Scientist: The target is a MADS-box domain-containing protein from flowering plants (Mesangiospermae), and the design is a 90-residue minibinder.

Target: MGRGKIVIRRIDNSTSRQVTFSKRRNGLLKKAKELAILCDAEVGVMIFSSTGKLYDFASTRFRFIAIWTA

Starting design: EEEEEEEEVEVEAVREGEGGPYYYRESVRRKLGKNSVNINVETLSKGIRIQILVRGSYDDAESAEAILEIAEKIESRAKEVKKAAEEAAQ

This is the structural model for those sequences.
Amino acid sequence: MGRGKIVIRRIDNSTSRQVTFSKRRNGLLKKAKELAILCDAEVGVMIFSSTGKLYDFASTRFRFIAIWTA
Amino acid sequence: EEEEEEEEVEVEAVREGEGGPYYYRESVRRKLGKNSVNINVETLSKGIRIQILVRGSYDDAESAEAILEIAEKIESRAKEVKKAAEEAAQ
Repeated sequence: MGRGKIVIRRIDNSTSRQVTFSKRRNGLLKKAKELAILCDAEVGVMIFSSTGKLYDFASTRFRFIAIWTA
Repeated sequence: EEEEEEEEVEVEAVREGEGGPYYYRESVRRKLGKNSVNINVETLSKGIRIQILVRGSYDDAESAEAILEIAEKIESRAKEVKKAAEEAAQ
């Protein structure tokens, strides 16, 4: 969509993929937490890697709904 | 050119009476090669519920960029829904 965004650019610069993975994961989780506060919303995030590792965040009363398409 | 990045948007608008602003469900699915990201945003009669499901590898640049884009879209969408709810309460 555009240029000049503050997207953490490609991870291929000498940055470790492990470091970048954690940073981006934490960024999404932080944003979700902020959304829960800003919008007084129930927010849940489930990040499921291709290797089966799960990272998640859920606001106080959020409950995940297990219905997802593949 | 091979498979291009495609954003699939599934919008399901369900109005549940007049007890709240709207019951609204929006799903955004983005495919980036072997990775996919699904976002489900629902506004329920008593508030906003946002559920984000990310599937795929986080060790490539496109997945990382998709995650950040999703975070920005969620923030923008949540602000719009909050504003609409405040107007309905007026």

How does the starting design sit?

Colleague: The prediction finds no reliable placement for it. All structures and binding effects here are computed, so they are plausible estimates, not measurements.

Scientist: What does Y58E+I67L do to the binder?

Colleague: It scores above the start and becomes the baseline. The binder now settles into place. Its loop residue E58 lies against the target's F21 and S49 and hydrogen-bonds to Y55, while its helical L67 meets the target's F21, R24 and R25. Glutamate plausibly suits the hydroxyl-rich patch, and leucine the aromatic ring and arginine stems, but their effects can't be separated.

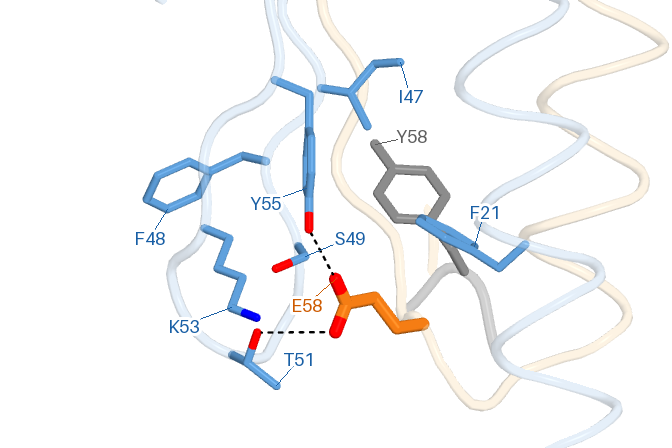
Y58E near the target's F21, S49 and Y55, with the old side chain gray, the new one orange and target residues blue. Dashes in these pictures mark polar contacts in a single prediction; the description keeps to bonds found in a majority of the models.

Scientist: And I48M+S63A?

Colleague: It scores level with the baseline, which stays. Binder strand residue 48 still touches the target's A41 and bonds to E42 through the backbone, which needs no particular side chain. Helix residue 63 still meets the target's F21, so its hydroxyl seems dispensable.

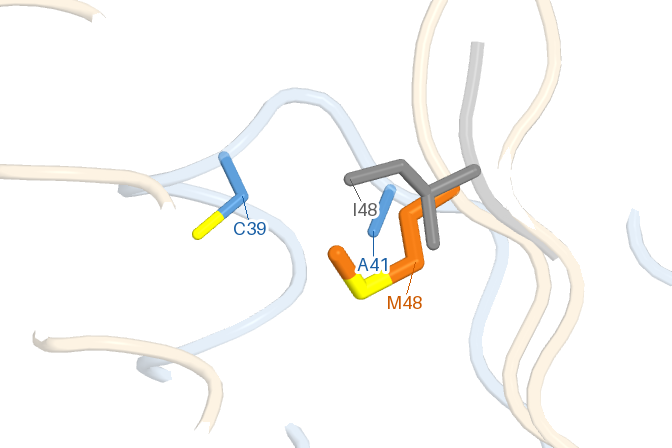
I48M beside the target's C39 and A41.

Scientist: What about Q51H+L68V?

Colleague: Predicted affinity falls, and the placement becomes uncertain. The baseline's strand residue Q51 rests against the target's F62, F64 and I65 and hydrogen-bonds to the I65 backbone, while its helical L68 touches the target's R24. Histidine may not reproduce glutamine's reach, and valine is shorter than leucine and less comfortable in helices.

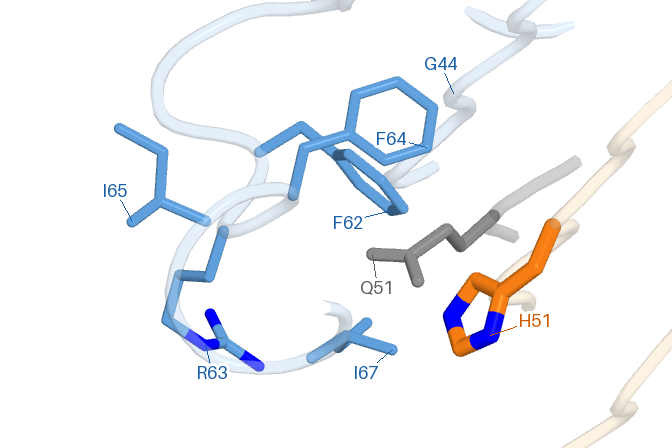
Q51H among the target's F62, F64 and I65.

Scientist: How does I48M+V54W fare?

Colleague: It comes out ahead in the prediction, and both substitutions enter the baseline. Binder strand residue 54 keeps its backbone bonds to the target's M46 and F48 and its contact with I47, and the larger ring now reaches F21. The binder's R55 also picks up the target's F48. Since M48's contacts are unchanged, tryptophan is the likelier contributor, though it isn't isolated.

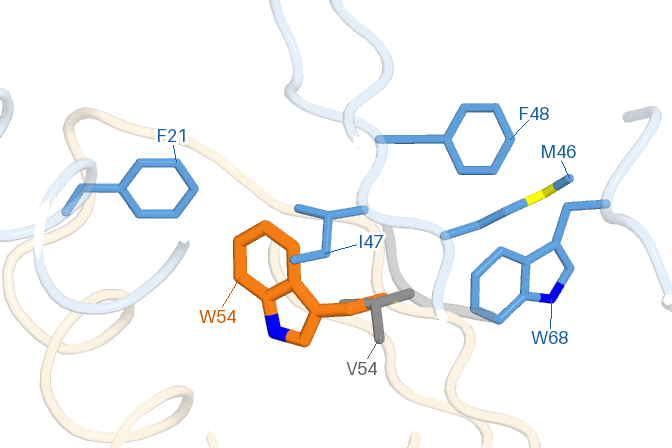
V54W near the target's F21, M46, I47 and F48.

Scientist: What happens with A71R+E72D?

Colleague: Predicted affinity holds about steady, so neither is kept. In the binder's helix, arginine meets the target's L28 and K31 just as alanine does, and position 72 has no lasting contact either way. A few contacts appear elsewhere, including a salt bridge from binder D59 to target R17, without evident benefit.

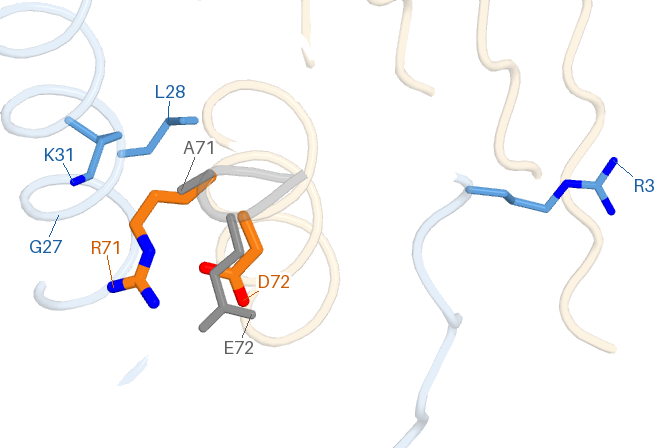
A71R+E72D near the target's L28 and K31.

Scientist: And E5L+A61P?

Colleague: That mutant scores about even, leaving the baseline as it is. Binder loop residue 5 stays off the interface, and residue 61 only grazes the target's R17 as alanine or proline. It sits at the start of the helix, where proline is generally tolerated.

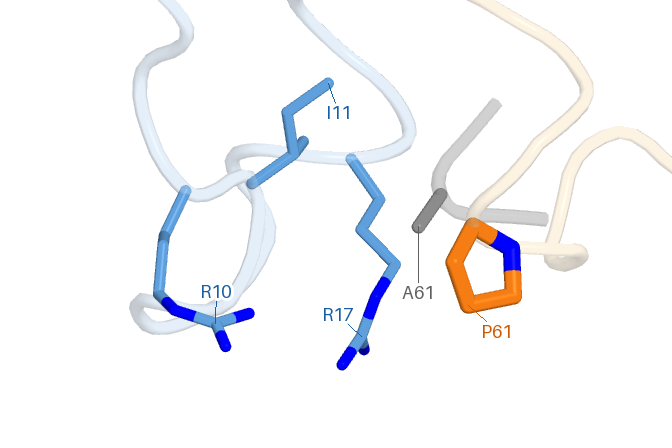
A61P near the target's R10, I11 and R17.

Scientist: What does R49T+E72M+A78M give?

Colleague: It scores far below the baseline, with no dependable placement. The binder's strand residue R49 had lain along the target's F62 and I65 and hydrogen-bonded to the R63 backbone, a reach threonine probably lacks. In the binder's helix, E72 had no stable partner and A78 only brushed the target's C39. I suspect R49T, though methionine at 78 could also crowd the interface.

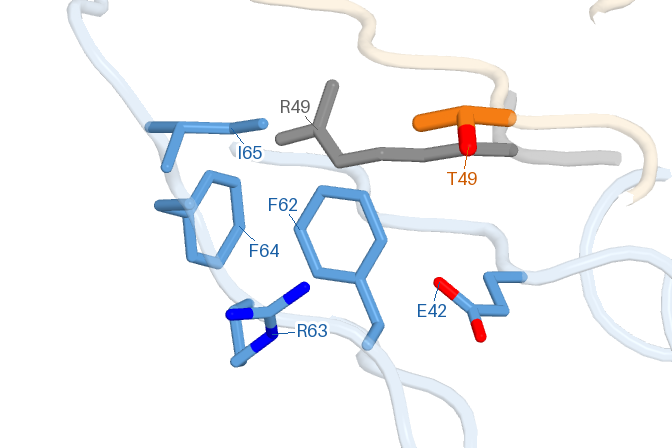
R49T beside the target's F62, R63 and I65.

Scientist: How about L53S+L68V?

Colleague: It comes out behind in the prediction. Binder strand residue 53 gives up the target's M46 and F64 and touches I67 instead, while V68 keeps the contact with target R24. A small polar serine probably covers that greasy patch poorly. However, both mutants containing L68V score lower, so valine may share the cost.

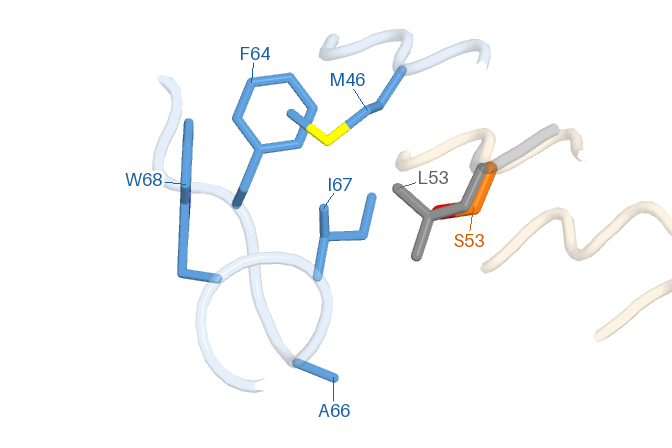
L53S near the target's M46, F64 and I67.

Scientist: And S63F+E75P?

Colleague: Predicted affinity falls, and the binder shifts on the target. Its residue 63 loses the target's F21, as does its L67. Its residue 75 still touches the target's L35 but gives up the salt bridge with K31. Phenylalanine may be too bulky where serine and alanine fit, and proline in mid-helix breaks backbone hydrogen bonding.

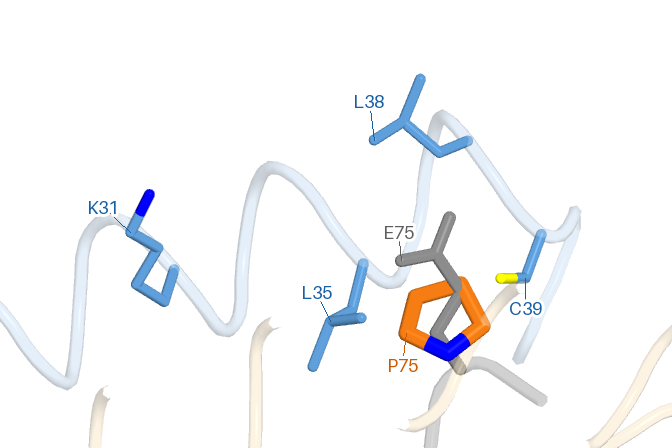
E75P near the target's K31 and L35.

Scientist: What about D59E+L67K?

Colleague: The mutant scores far below the baseline and has no settled position. The binder's loop residue D59 had hydrogen-bonded to the target's S14 and Q18, and through its backbone to R17. Glutamate keeps the charge but may overshoot. Lysine at binder position 67 would put a positive charge beside the target's R24 and R25, where leucine offered a nonpolar surface.

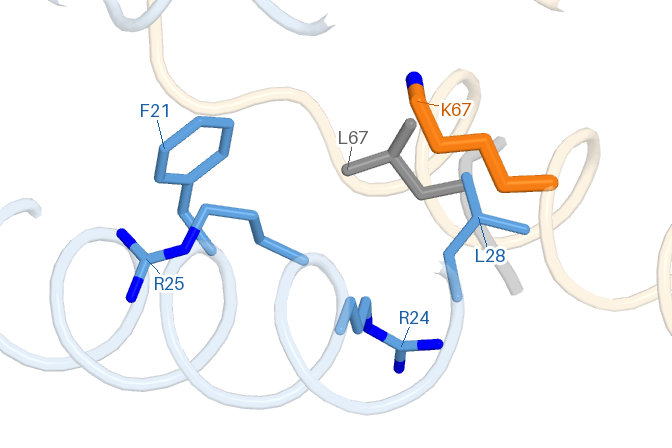
L67K among the target's F21, R24 and R25.

Scientist: How does L53M+E58L compare?

Colleague: Predicted affinity falls sharply, and no convincing placement remains. Leucine's side chain cannot make the hydrogen bonds that binder E58 forms with the target's S49 and T51. Methionine at binder position 53 looks the milder change, being hydrophobic enough for the target's M46 and F64, but its shape could matter too.

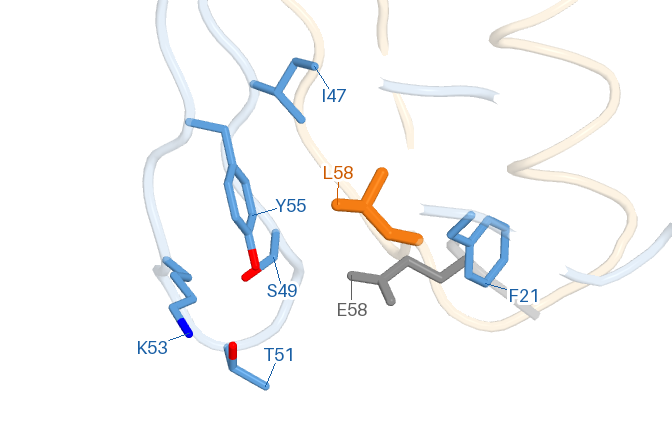
E58L near the target's F21, S49 and T51.

Scientist: And K46E+L53K?

Colleague: It comes out far behind in the prediction, again without a reliable position. The binder's loop residue K46 had no persistent target contact, so suspicion falls on L53K. Burying a charge against the target's M46 and F64 should be costly, which fits the serine result.

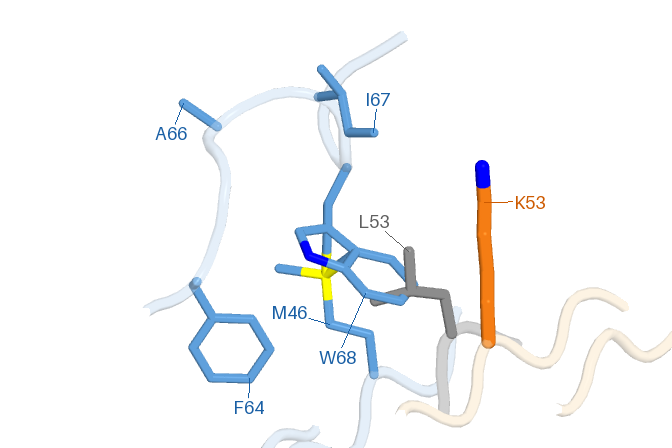
L53K beside the target's M46 and F64.

Scientist: What happens with E58K+L67K?

Colleague: That scores far below the baseline, and the prediction cannot place it with confidence. The binder loses both the acid that bonded to the target's S49 and T51 and the leucine against F21, R24 and R25. The lysines would sit near the target's K53 and those arginines, so repulsion is a reasonable inference.

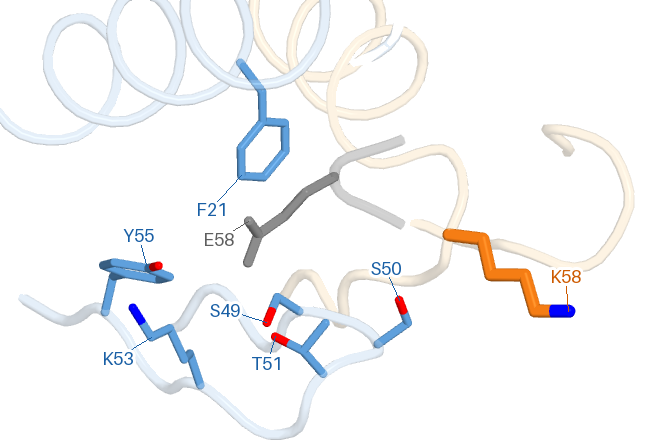
E58K laid onto the earlier design's pose, near the target's F21, S49, T51 and K53.

Scientist: What about E1N+A61P+E80R?

Colleague: Predicted affinity rises sharply, and all three join the baseline. Binder P61 now rests against the target's R17, which alanine only skimmed, while binder residues 1 and 80 stay clear of the target. Proline may steady the start of the helix, but A61P made no difference alongside E5L, so the contacts don't explain a gain this large.

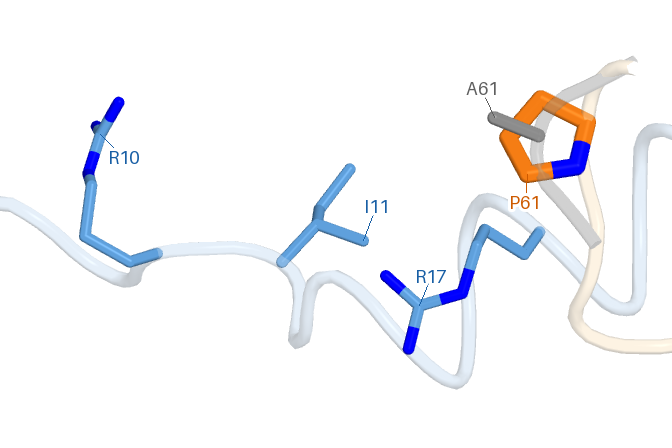
A61P beside the target's R17, with R10 and I11 also drawn.

Scientist: And G56N+E75D?

Colleague: It comes out far behind in the prediction. Binder residue 56, at the strand's end, keeps its backbone bond to the target's F48 but loses the one to S50. Glycine may allow a backbone shape that asparagine strains. Binder D75 keeps the salt bridge with target K31 but loses L35, perhaps because it is shorter. The binder's E58 also comes away from the target's F21.

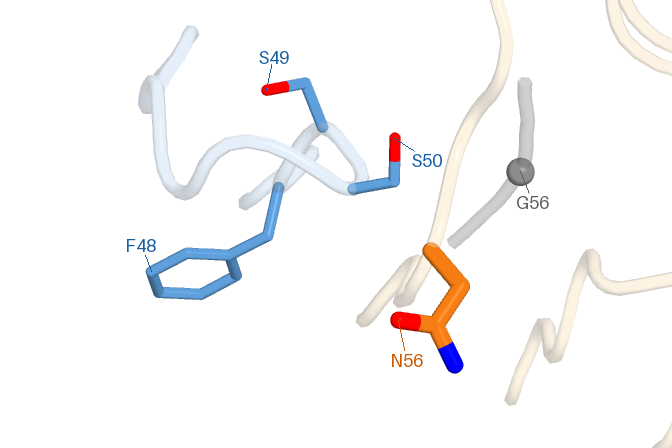
G56N beside the target's F48, S49 and S50.

Scientist: How does G19D+W54V do?

Colleague: It scores above the baseline, and both are carried forward. Binder loop residue 19 makes no lasting contact. The restored V54 keeps its backbone bonds to the target's M46 and F48 and still touches I47. It gives up F21, which binder A64 now meets. With gains in both directions at 54, each beside another substitution, tryptophan looks optional, and the contacts don't settle why this mutant improves.

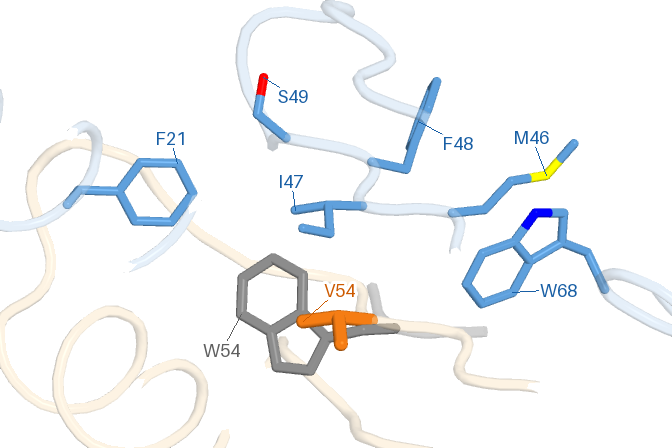
W54V near the target's F21, M46, I47 and F48.

Scientist: And E58K+D59N?

Colleague: Predicted affinity falls steeply, so the baseline stands. Binder K58 touches only the target's S50, giving up F21, S49 and the hydrogen bonds to T51 and Y55. Binder N59 moves onto the target's F21, losing the bond to S14 and the salt bridge with R17. Removing both acids probably unseats this loop from its polar, positively charged surroundings.

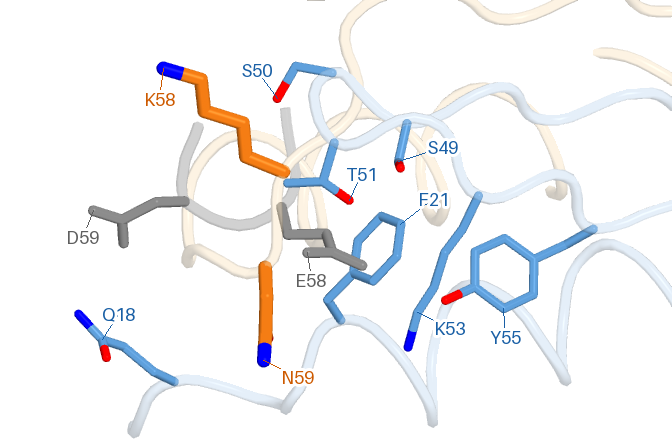
E58K+D59N near the target's Q18, F21, S50, T51 and Y55.

Scientist: Which design is best overall?

Colleague: The baseline that took up G19D+W54V. It scores far above the start, with a confidently predicted interface, and differs from it by E1N+G19D+I48M+Y58E+A61P+I67L+E80R.

Final design: NEEEEEEEVEVEAVREGEDGPYYYRESVRRKLGKNSVNINVETLSKGMRIQILVRGSEDDPESAEALLEIAEKIESRAKRVKKAAEEAAQ

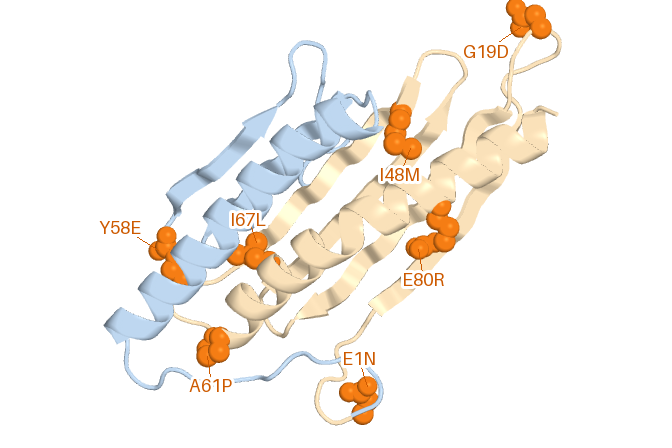
The whole final complex, with the target pale blue, the binder pale orange and side chains that differ from the start as orange spheres.

Scientist: So what does this target want from a binder?

Colleague: The predictions favor a strand, a loop and a helix working together, though substitutions always came in groups, so individual preferences are inferences.

The binder's strand, residues 48 to 56, pairs backbone to backbone with the target from E42 to S50. Binder I50 and I52 supply hydrophobic contacts, and L53 covers the target's F64 and W68. Long polar side chains, binder R49 and Q51, lie against the target's F62 and bond to the nearby backbone. Valine suffices at binder position 54, and glycine is favored at 56.

In the binder's loop, the predictions favor two acids: E58 for the target's T51 and Y55, and D59 for its S14 and R17.

On the binder's helix, they favor small residues at 63 and 64 beside the target's F21, and leucines at 67 and 68 against its R24. Nonpolar binder residues 70, 71 and 74 cover the target's L28 and L35, and glutamate at 75 reaches its K31. Proline fits at the helix's start.

They disfavor lysine at binder positions 53, 58 and 67, serine at 53, leucine at 58, shorter side chains at 49 and 68, bulk at 63, and proline in mid-helix.